Reading a minibinder interface against an L,D-transpeptidase

The target is an L,D-transpeptidase from Acidobacteriota: MLRATLIAAALFTGTPARAADSARSAVAPVVRRVVVSIPDRKLALIENDRIVSIYPVAVGAPVSPSPAGTFSIVNRVSNPTYYRPGKVVSPGARNPIGTRWIGLSVKGYGIHGTDAPRSVGFAKSHGCIRLRNEDVERLFEQLRAGDVVELHAERTPEVVRLFTAPQGTAP

The starting binder is: GQEEDDEDLQILFEQALQFLAENIPDWLLNSNDGDGDDDDDEDDYLFNYIMQYASQFLEEKGVSKSARDRLLYRIYLEILRRR

In silico complex, binder last:
């Protein structure tokens, strides 16, 4: 019986230390907010005043606009079932709300995935904020209930700084 | 965690409906906008907002996935019946 077999098994256990141990050394909670620009159809995740990520989103169509304001996350559902009168859709890529649901304190609205990724970047929803499924899955892992979500109907100076990259054009 | 019997499921069903009544305004709970069908953008129906509230409520109660699926379907049918 060769100890080389045990050494090979030890190599399979060379995965990095559990991430939970690293997370336990954090002293202060991360301050998170989500900023959505309705006119730019973009979402920024901000942690400790730094932009972590920017995602394209769908927002409400002009006849069914997204609500403007400052809200909070009230619920989070992974792999949700979609329900409407006459239709129940199992979790997955064919699900109209996609792979994650993030409910907002403004009643009737959420941030979620989609079965229509080509709609992302356009004003095509009934008011919810729609991301591609891979994007909302990343966002979902970084958010918690109670996190702040700001939806901006106008390009305020802050919105311009976050989402409008300066063009490199000289006058 | 625990296996849920029929009496436990009935209690949870009633608790979920009470939770919805306390947290979802009447105009939303009784809305008929989910009857309209918009082929491109079904994802924003207000009915779905209600059901995700119920889904997280049951998950926080520690309801097994099998029991949650059954309770959510009962809740779905009950909200439809009340409209």
């Amino acid at each position: 019986m060769l100890r080389a077999t045990l050494i090979a098994a030890a190599l399979f256990t060379g995965t990095p230390a559990r991430a939970a141990d690293s997370a336990r050394s954090a002293v202060a909670p991360v301050v998170r907010r989500v900023v959505v620009s309705i006119p730019d159809r973009k979402l920024a995740l901000i942690e400790n005043d730094r932009i972590v990520s920017i995602y394209p989103v769908a927002v409400g169509a002009p006849v069914s606009p997204s609500p403007a304001g400052t809200f909070s996350i009230v619920n989070r559902v992974s792999n949700p079932t979609y329900y409407r009168p006459g239709k129940v859709v199992s979790p997955g890529a064919r699900n109209p709300i996609g792979t994650r649901w993030i409910g907002l304190s403004v009643k009737g609205y959420g941030i979620h995935g989609t079965d229509a990724p080509r709609s992302v970047g356009f004003a095509k929803s009934h008011g919810c904020i729609r991301l591609r499924n891979e994007d909302v899955e990343r966002l979902f892992e970084q958010l918690r209930a109670g996190d702040v979500v700001e939806l901006h109907a106008e390009r305020t100076p802050e919105v311009v700084r976050l989402f409008t990259a300066p063009q490199g054009t000289a006058p | 965690g625990q296996e849920e019997d029929d009496e436990d499921l009935q209690i949870l069903f009633e608790q979920a409906l009470q939770f919805l009544a306390e947290n979802i305004p009447d105009w939303l709970l009784n809305s008929n906008d989910g009857d309209g069908d918009d082929d491109d953008d079904e994802d924003d129906y207000l009915f779905n907002y209600i059901m995700q509230y119920a889904s997280q409520f049951l998950e926080e109660k520690g309801v097994s996935k099998s029991a949650r699926d059954r309770l959510l379907y009962r809740i779905y049918l009950e909200i439809l019946r009340r409209r």

All structures and effects described here are computed, and none has been confirmed by experiment.

What happens with Leu28→Glu and Tyr49→Phe in the binder? Leu28 rests against the target's Lys107, while Tyr49, on the binder's third helix, touches the target's Trp101 and Lys107 to Tyr109 and hydrogen-bonds to its Leu104 backbone. Predicted affinity is essentially unchanged. Glu28 finds no lasting partner, and Phe49 keeps only the target's Lys107 and Gly108, so a ring without the hydroxyl seems sufficient here. The starting binder remains the parent sequence, the best so far, on which each variant is built.

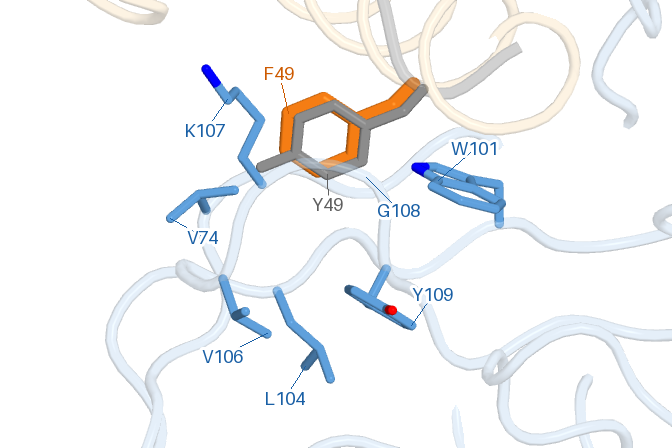
Tyr49→Phe near the target's Trp101, Leu104 and Lys107, with the old side chain gray, the new one orange and target residues blue. Here and below, any dashes link polar atoms that lie close in one sampled model; the text counts only contacts that most of the models share.

Can the same helix take Asn48→Glu and Gln56→Glu? Asn48 lies against the target's Tyr82 and Ile97 and pairs backbone to backbone with its Tyr83; Gln56 meets the target's Asn75 and bonds to its Arg76 backbone. Predicted binding is much weaker. Both glutamates keep the same neighbors, although the bond to Tyr83 is no longer between backbones. Partly burying new negative charges may be the cost.

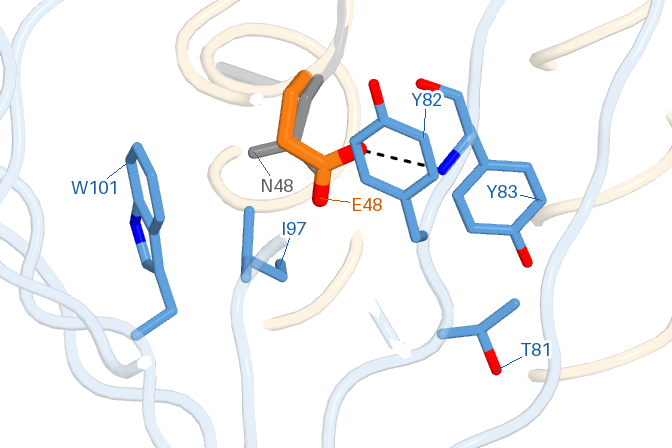
Asn48→Glu beside the target's Tyr82, Tyr83 and Ile97.

How about Asp41→Leu, Asn48→Gln and Tyr49→Glu? The binder's Asp41, in a loop, only grazes the target's His126, whereas Asn48 and Tyr49 hold the target's Tyr83 and Trp101 regions. Predicted affinity decreases sharply, and no reliable binding arrangement emerges. Exchanging a well-packed ring for a charge is a plausible cause, but the replacements cannot be separated.

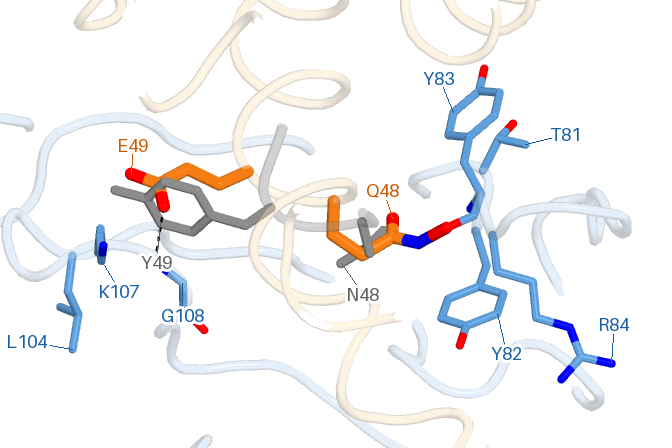
Tyr49→Glu and Asn48→Gln with the target's Tyr82, Tyr83 and Lys107.

What follows from Tyr49→Val, Gln52→Trp and Tyr53→Met? Like Tyr49, the binder's Gln52 touches the target's Trp101, and it also bonds to the target's Thr81 backbone. Tyr53 contacts the target's Val74 and Lys107. The result is far weaker predicted binding, with the binder's placement uncertain. Losing two rings while adding bulk between them probably spoils the helix's fit.

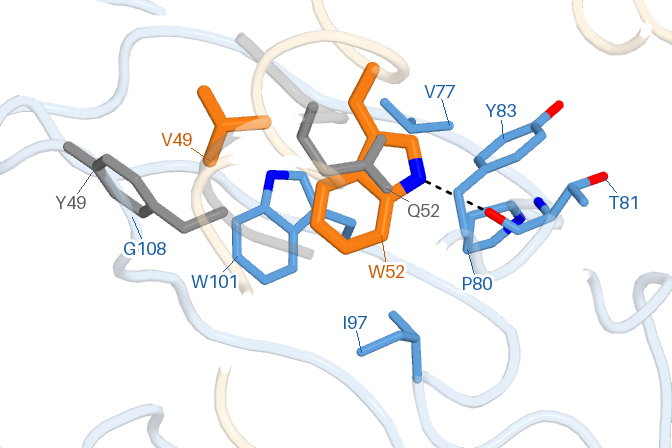
Gln52→Trp and Tyr49→Val near the target's Thr81, Trp101 and Gly108.

Do Asp41→Glu, Asp44→Gly and Phe47→Tyr make a difference? The two aspartates have little or no target contact, while Phe47 covers the target's Tyr83, Arg84 and Pro85. Predicted affinity holds about level. Tyr47 keeps Arg84 and Pro85, and Gly44 brushes the same stretch. Glu41 makes a backbone hydrogen bond with the target's Tyr82 but approaches its like-charged Asp115, so gains and losses may cancel.

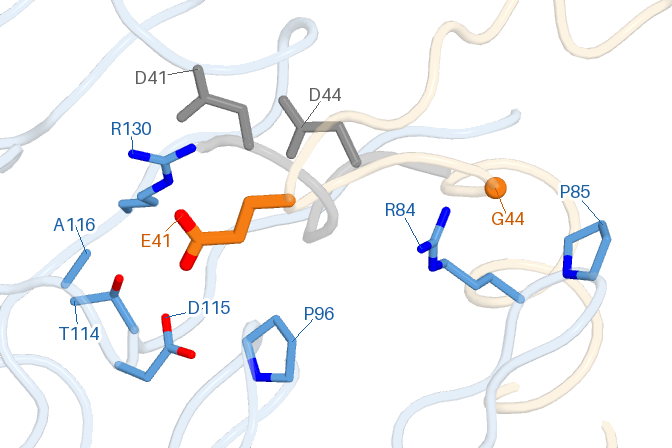
Asp41→Glu and Asp44→Gly with the target's Arg84, Pro85 and Asp115.

What do Asp43→Trp and Asn48→Leu do? The binder's Asp43 forms a salt bridge with the target's Arg130, and Asn48 sits at the target's Tyr83. Predicted affinity decreases steeply, leaving no dependable model of the complex. Every variant that replaces Asn48 has fared badly, suggesting that a small polar side chain fits best, though it is never changed alone.

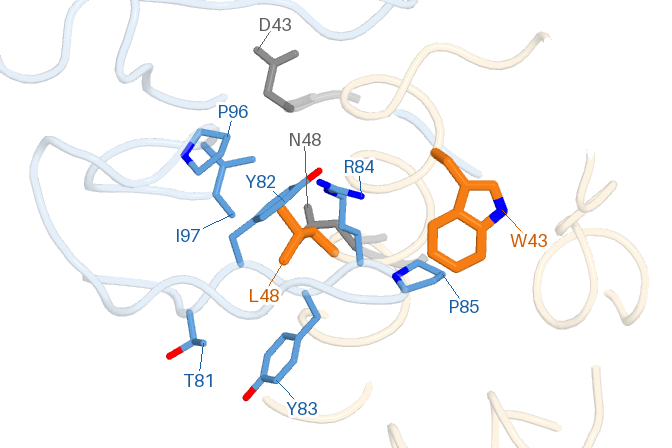
Asp43→Trp and Asn48→Leu, overlaid on the parent's complex, near the target's Tyr82, Tyr83 and Ile97.

How does the binder's loop respond to Asp43→Glu and Tyr45→Met? Asp43 pairs with the target's Arg130, and Tyr45 has no consistent contact. Predicted binding is stronger. Met45 settles against the target's Ile97, Trp101 and Cys128, Glu43 meets its His126, and the binder's Asp41 gains a salt bridge to the target's Lys87. Flexible, nonpolar methionine plausibly reaches a hydrophobic patch that tyrosine missed, though either replacement could contribute. This variant becomes the parent sequence.

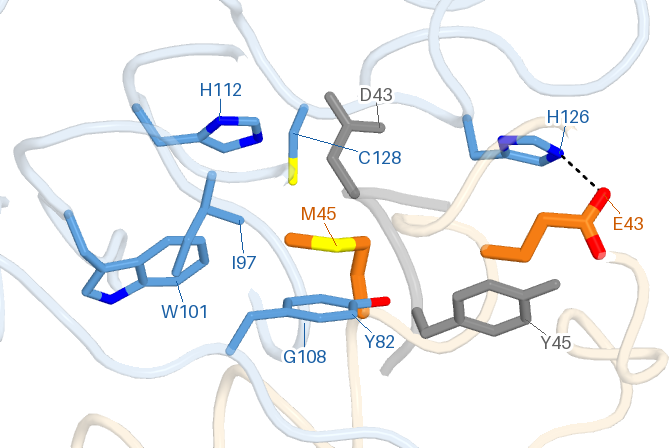
Tyr45→Met and Asp43→Glu with the target's Ile97, Trp101, His126 and Cys128.

What comes of adding Asp39→Glu, Tyr49→Trp and Asp69→His? Neither aspartate holds the target, while Tyr49 lies between the target's Trp101 and its Lys107 loop. There is no appreciable change in predicted affinity. Trp49 reproduces tyrosine's contacts, including the bond to the target's Leu104 backbone, and the other two stay unengaged. In this parent, the larger ring apparently fits without adding anything.

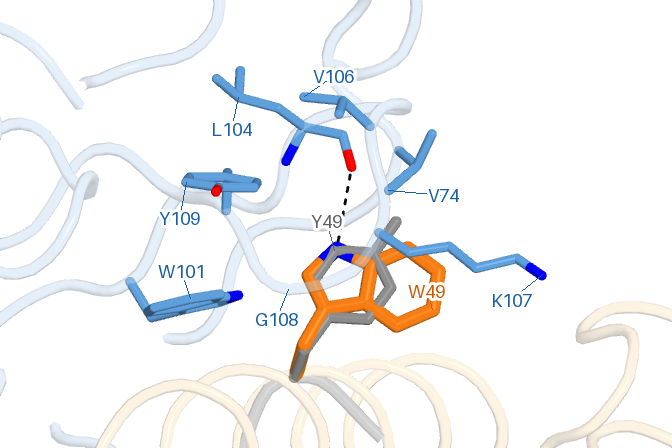
Tyr49→Trp among the target's Trp101, Leu104 and Tyr109.

And Asp26→Met, Asp37→Glu and Tyr49→Phe? The binder's Asp26 skims the target's Lys107, Asp37 has no regular partner, and Tyr49 bonds to the target's Leu104 backbone. Predicted affinity decreases. Met26 and Glu37 make no lasting contact; Phe49 still nestles against the target's Trp101 but lacks the hydrogen bond, and the binder's Ile24 and Pro25 lose contacts with Lys107. Since phenylalanine was tolerated earlier, the missing hydroxyl alone is an uncertain explanation.

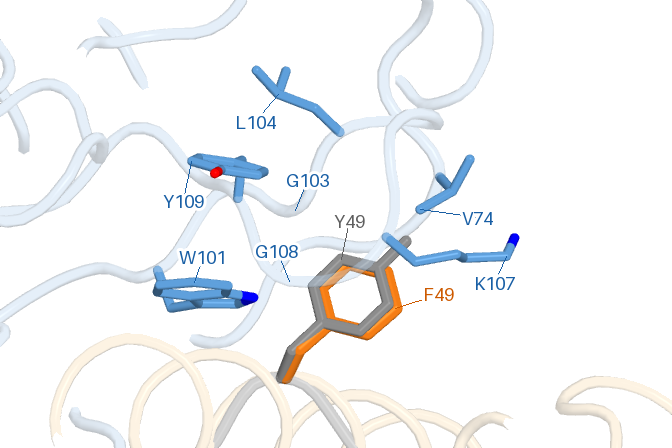
Tyr49→Phe with the target's Val74, Trp101 and Gly103.

What is the effect of Asp40→Pro with Asp69→His? In this parent, the binder's Asp40 hydrogen-bonds to the target's His126 and forms a salt bridge with its Arg130, while Asp69 is unengaged. The variant's predicted binding is weaker. Pro40 loses both partners, and neighboring Asp41 gives up its salt bridge to the target's Arg84. His69 has already appeared without apparent harm, so proline, uncharged and rigid, is the likelier cause.

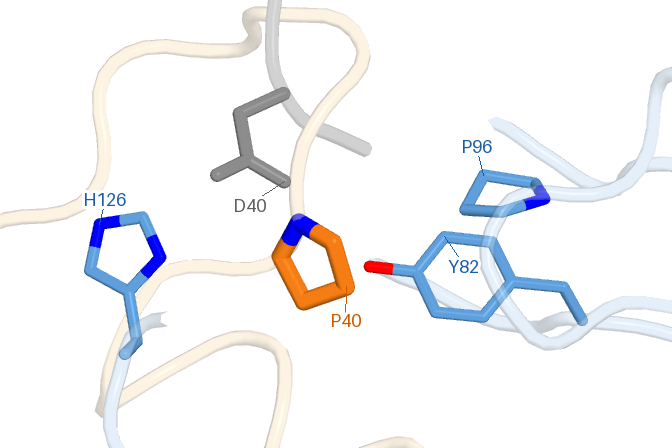
Asp40→Pro, with the old binder overlaid on the new complex, near the target's Tyr82, Pro96 and His126.

Where do Met51→His, Tyr53→Asn and Glu60→Val lead? On the binder's third helix, Met51 leans on the target's Tyr83 and Tyr53 on its Val74, while Glu60 has no stable contact. A large decrease in predicted affinity follows, and the complex cannot be modelled with confidence. Making two packing side chains more polar likely removes useful hydrophobic contact.

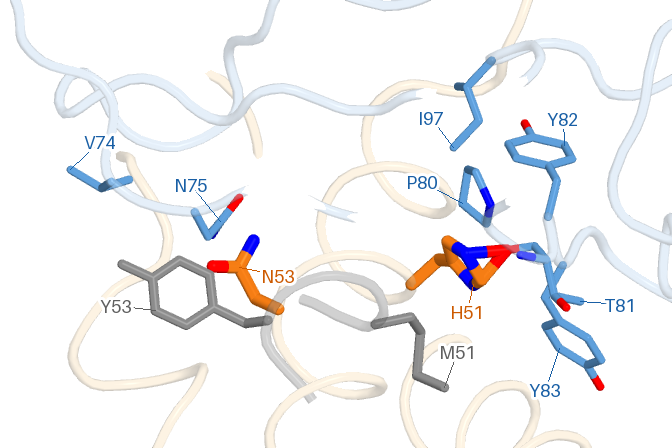
Met51→His and Tyr53→Asn near the target's Val74, Asn75 and Tyr83.

What about Asp26→Tyr, Asp41→Leu and Leu46→Lys? The binder's Asp26 and Leu46 both reach the target's Lys107, Asp26 only lightly. Asp41 touches the target's Tyr82 and Pro96 and forms salt bridges with its Arg84 and Lys87, but sits near its Asp115. Predicted affinity increases. Tyr26 has no steady partner, Leu41 just brushes the target's His126 and Arg130, and Lys46 its Gly108, while the binder's Asn23, Pro25 and Leu28 regain their starting contacts with Lys107. Relief of repulsion from Asp115 may help, but the contacts do not clearly explain the gain. All three replacements enter the parent sequence.

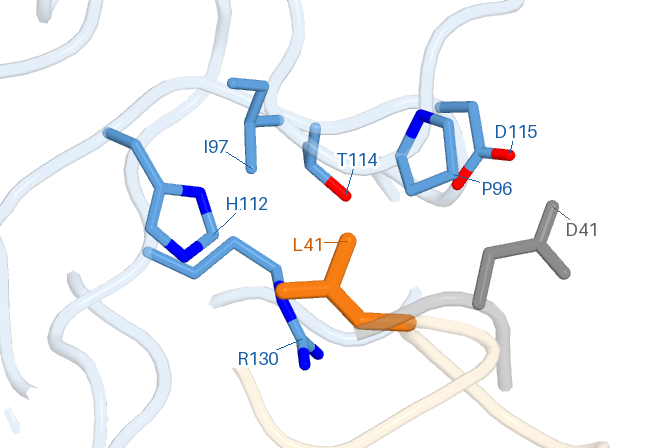
Asp41→Leu, with the old binder overlaid on the new complex, near the target's Pro96, Asp115 and Arg130.

How do Tyr49→Trp and Asp69→His behave in this parent? Tyr49 still sits by the target's Trp101 and Leu104, and Asp69 remains unengaged. Predicted binding is markedly weaker. Trp49 keeps the same partners, but the binder shifts: its Glu43 loses a salt bridge to the target's Arg84, which its Asp44 takes up, and its Asn23 releases the target's Lys107. The room for a larger ring may depend on the rest of the binder.

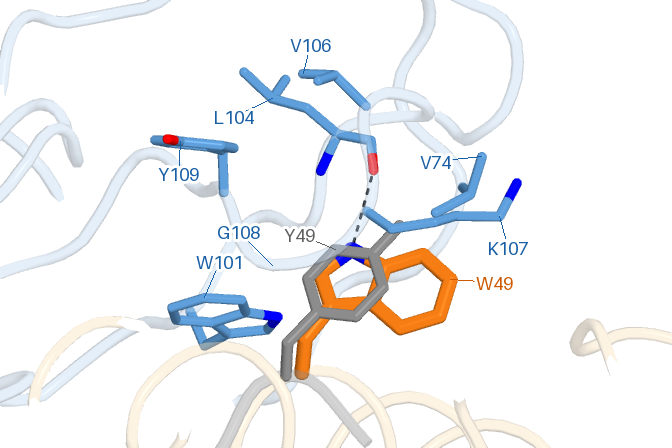
Tyr49→Trp beside the target's Trp101, Lys107 and Gly108.

What if Asp69→His is paired with Asp39→Glu instead? Neither binder aspartate has a lasting target contact. Predicted affinity stays about the same, and neither new side chain engages the target. This points to Trp49, rather than His69, as the source of the preceding loss.

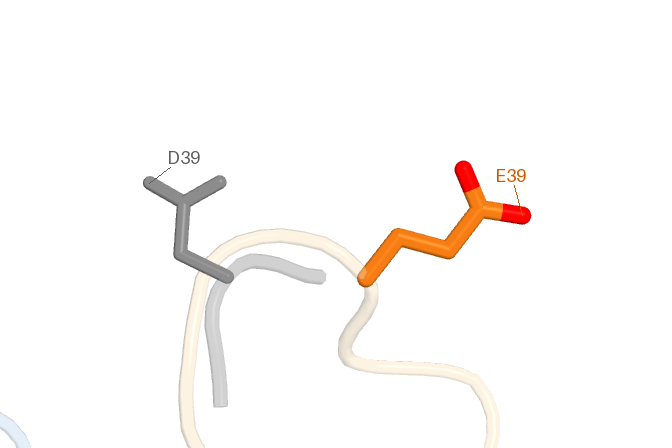
Asp39→Glu, with the old binder overlaid on the new complex and no target residue near enough to draw.

How do Leu41→Phe, Gln56→Ile and Leu80→Phe fare? The binder's Leu41 grazes the target's His126 and Arg130, Gln56 contacts the target's Asn75 and bonds to its Arg76 backbone, and Leu80, on the fourth helix, touches the target's Pro85. Predicted binding is weaker. Phe41 remains peripheral and Phe80 keeps Pro85. Ile56 meets the target's Asn75 and Val77 but has no side-chain hydrogen bond to offer, and the binder loses the bonds from its Asn48 to Tyr83 and its Glu43 to Arg84. These polar losses probably outweigh any added packing.

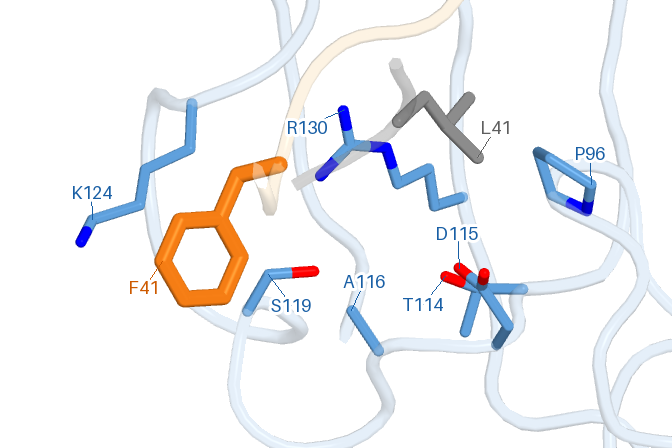
Leu41→Phe near the target's Asp115, Lys124 and Arg130.

The best design is therefore the parent sequence carrying Asp26→Tyr, Asp41→Leu, Asp43→Glu, Tyr45→Met and Leu46→Lys. Its complex is confidently modelled, and its predicted binding is much stronger than the starting binder's: GQEEDDEDLQILFEQALQFLAENIPYWLLNSNDGDGDDDDLEEDMKFNYIMQYASQFLEEKGVSKSARDRLLYRIYLEILRRR

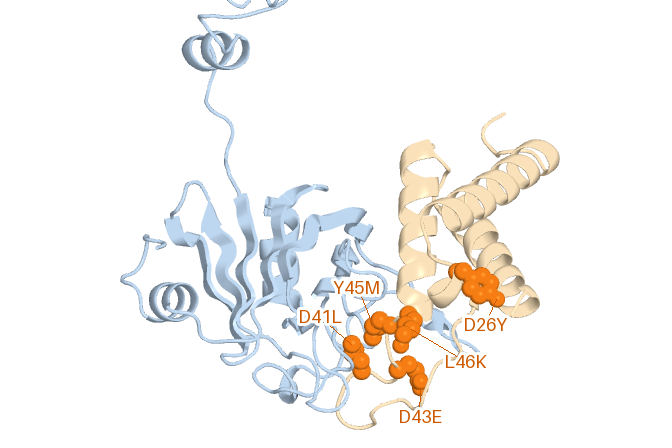
The whole final complex, with the target pale blue, the binder pale orange and side chains that differ from the start as orange spheres.

The predictions favor a binder whose third helix carries the interface. They favor an aromatic ring at binder position 47 against the target's Arg84 and Pro85, small polar Asn48 at its Tyr82 and Tyr83, and Tyr49 between its Trp101 and Lys107 loop. Binder Met51 and Tyr53 supply packing, while Gln52 and Gln56 supply neutral hydrogen bonds to the target's backbone. In the preceding loop, the predictions favor flexible, nonpolar Met45 against the target's Tyr82, Ile97 and Cys128, and acidic Glu43 by its Arg84. The binder's Asn23, Pro25, Trp27 and Leu28 gather around the target's Lys107, and its Tyr76 and Leu80 cover the target's Pro85 region, with Tyr76 never varied.

The predictions disfavor replacing binder Asn48 or Gln56, putting a small or charged residue at 49, making 51 and 53 more polar, and placing proline at 40. Phenylalanine and tryptophan at 49 are unreliable substitutes, and the replacements tried at 39 and 69 offer no evident gain. Because replacements always come in groups, each preference is an inference from the pattern across variants.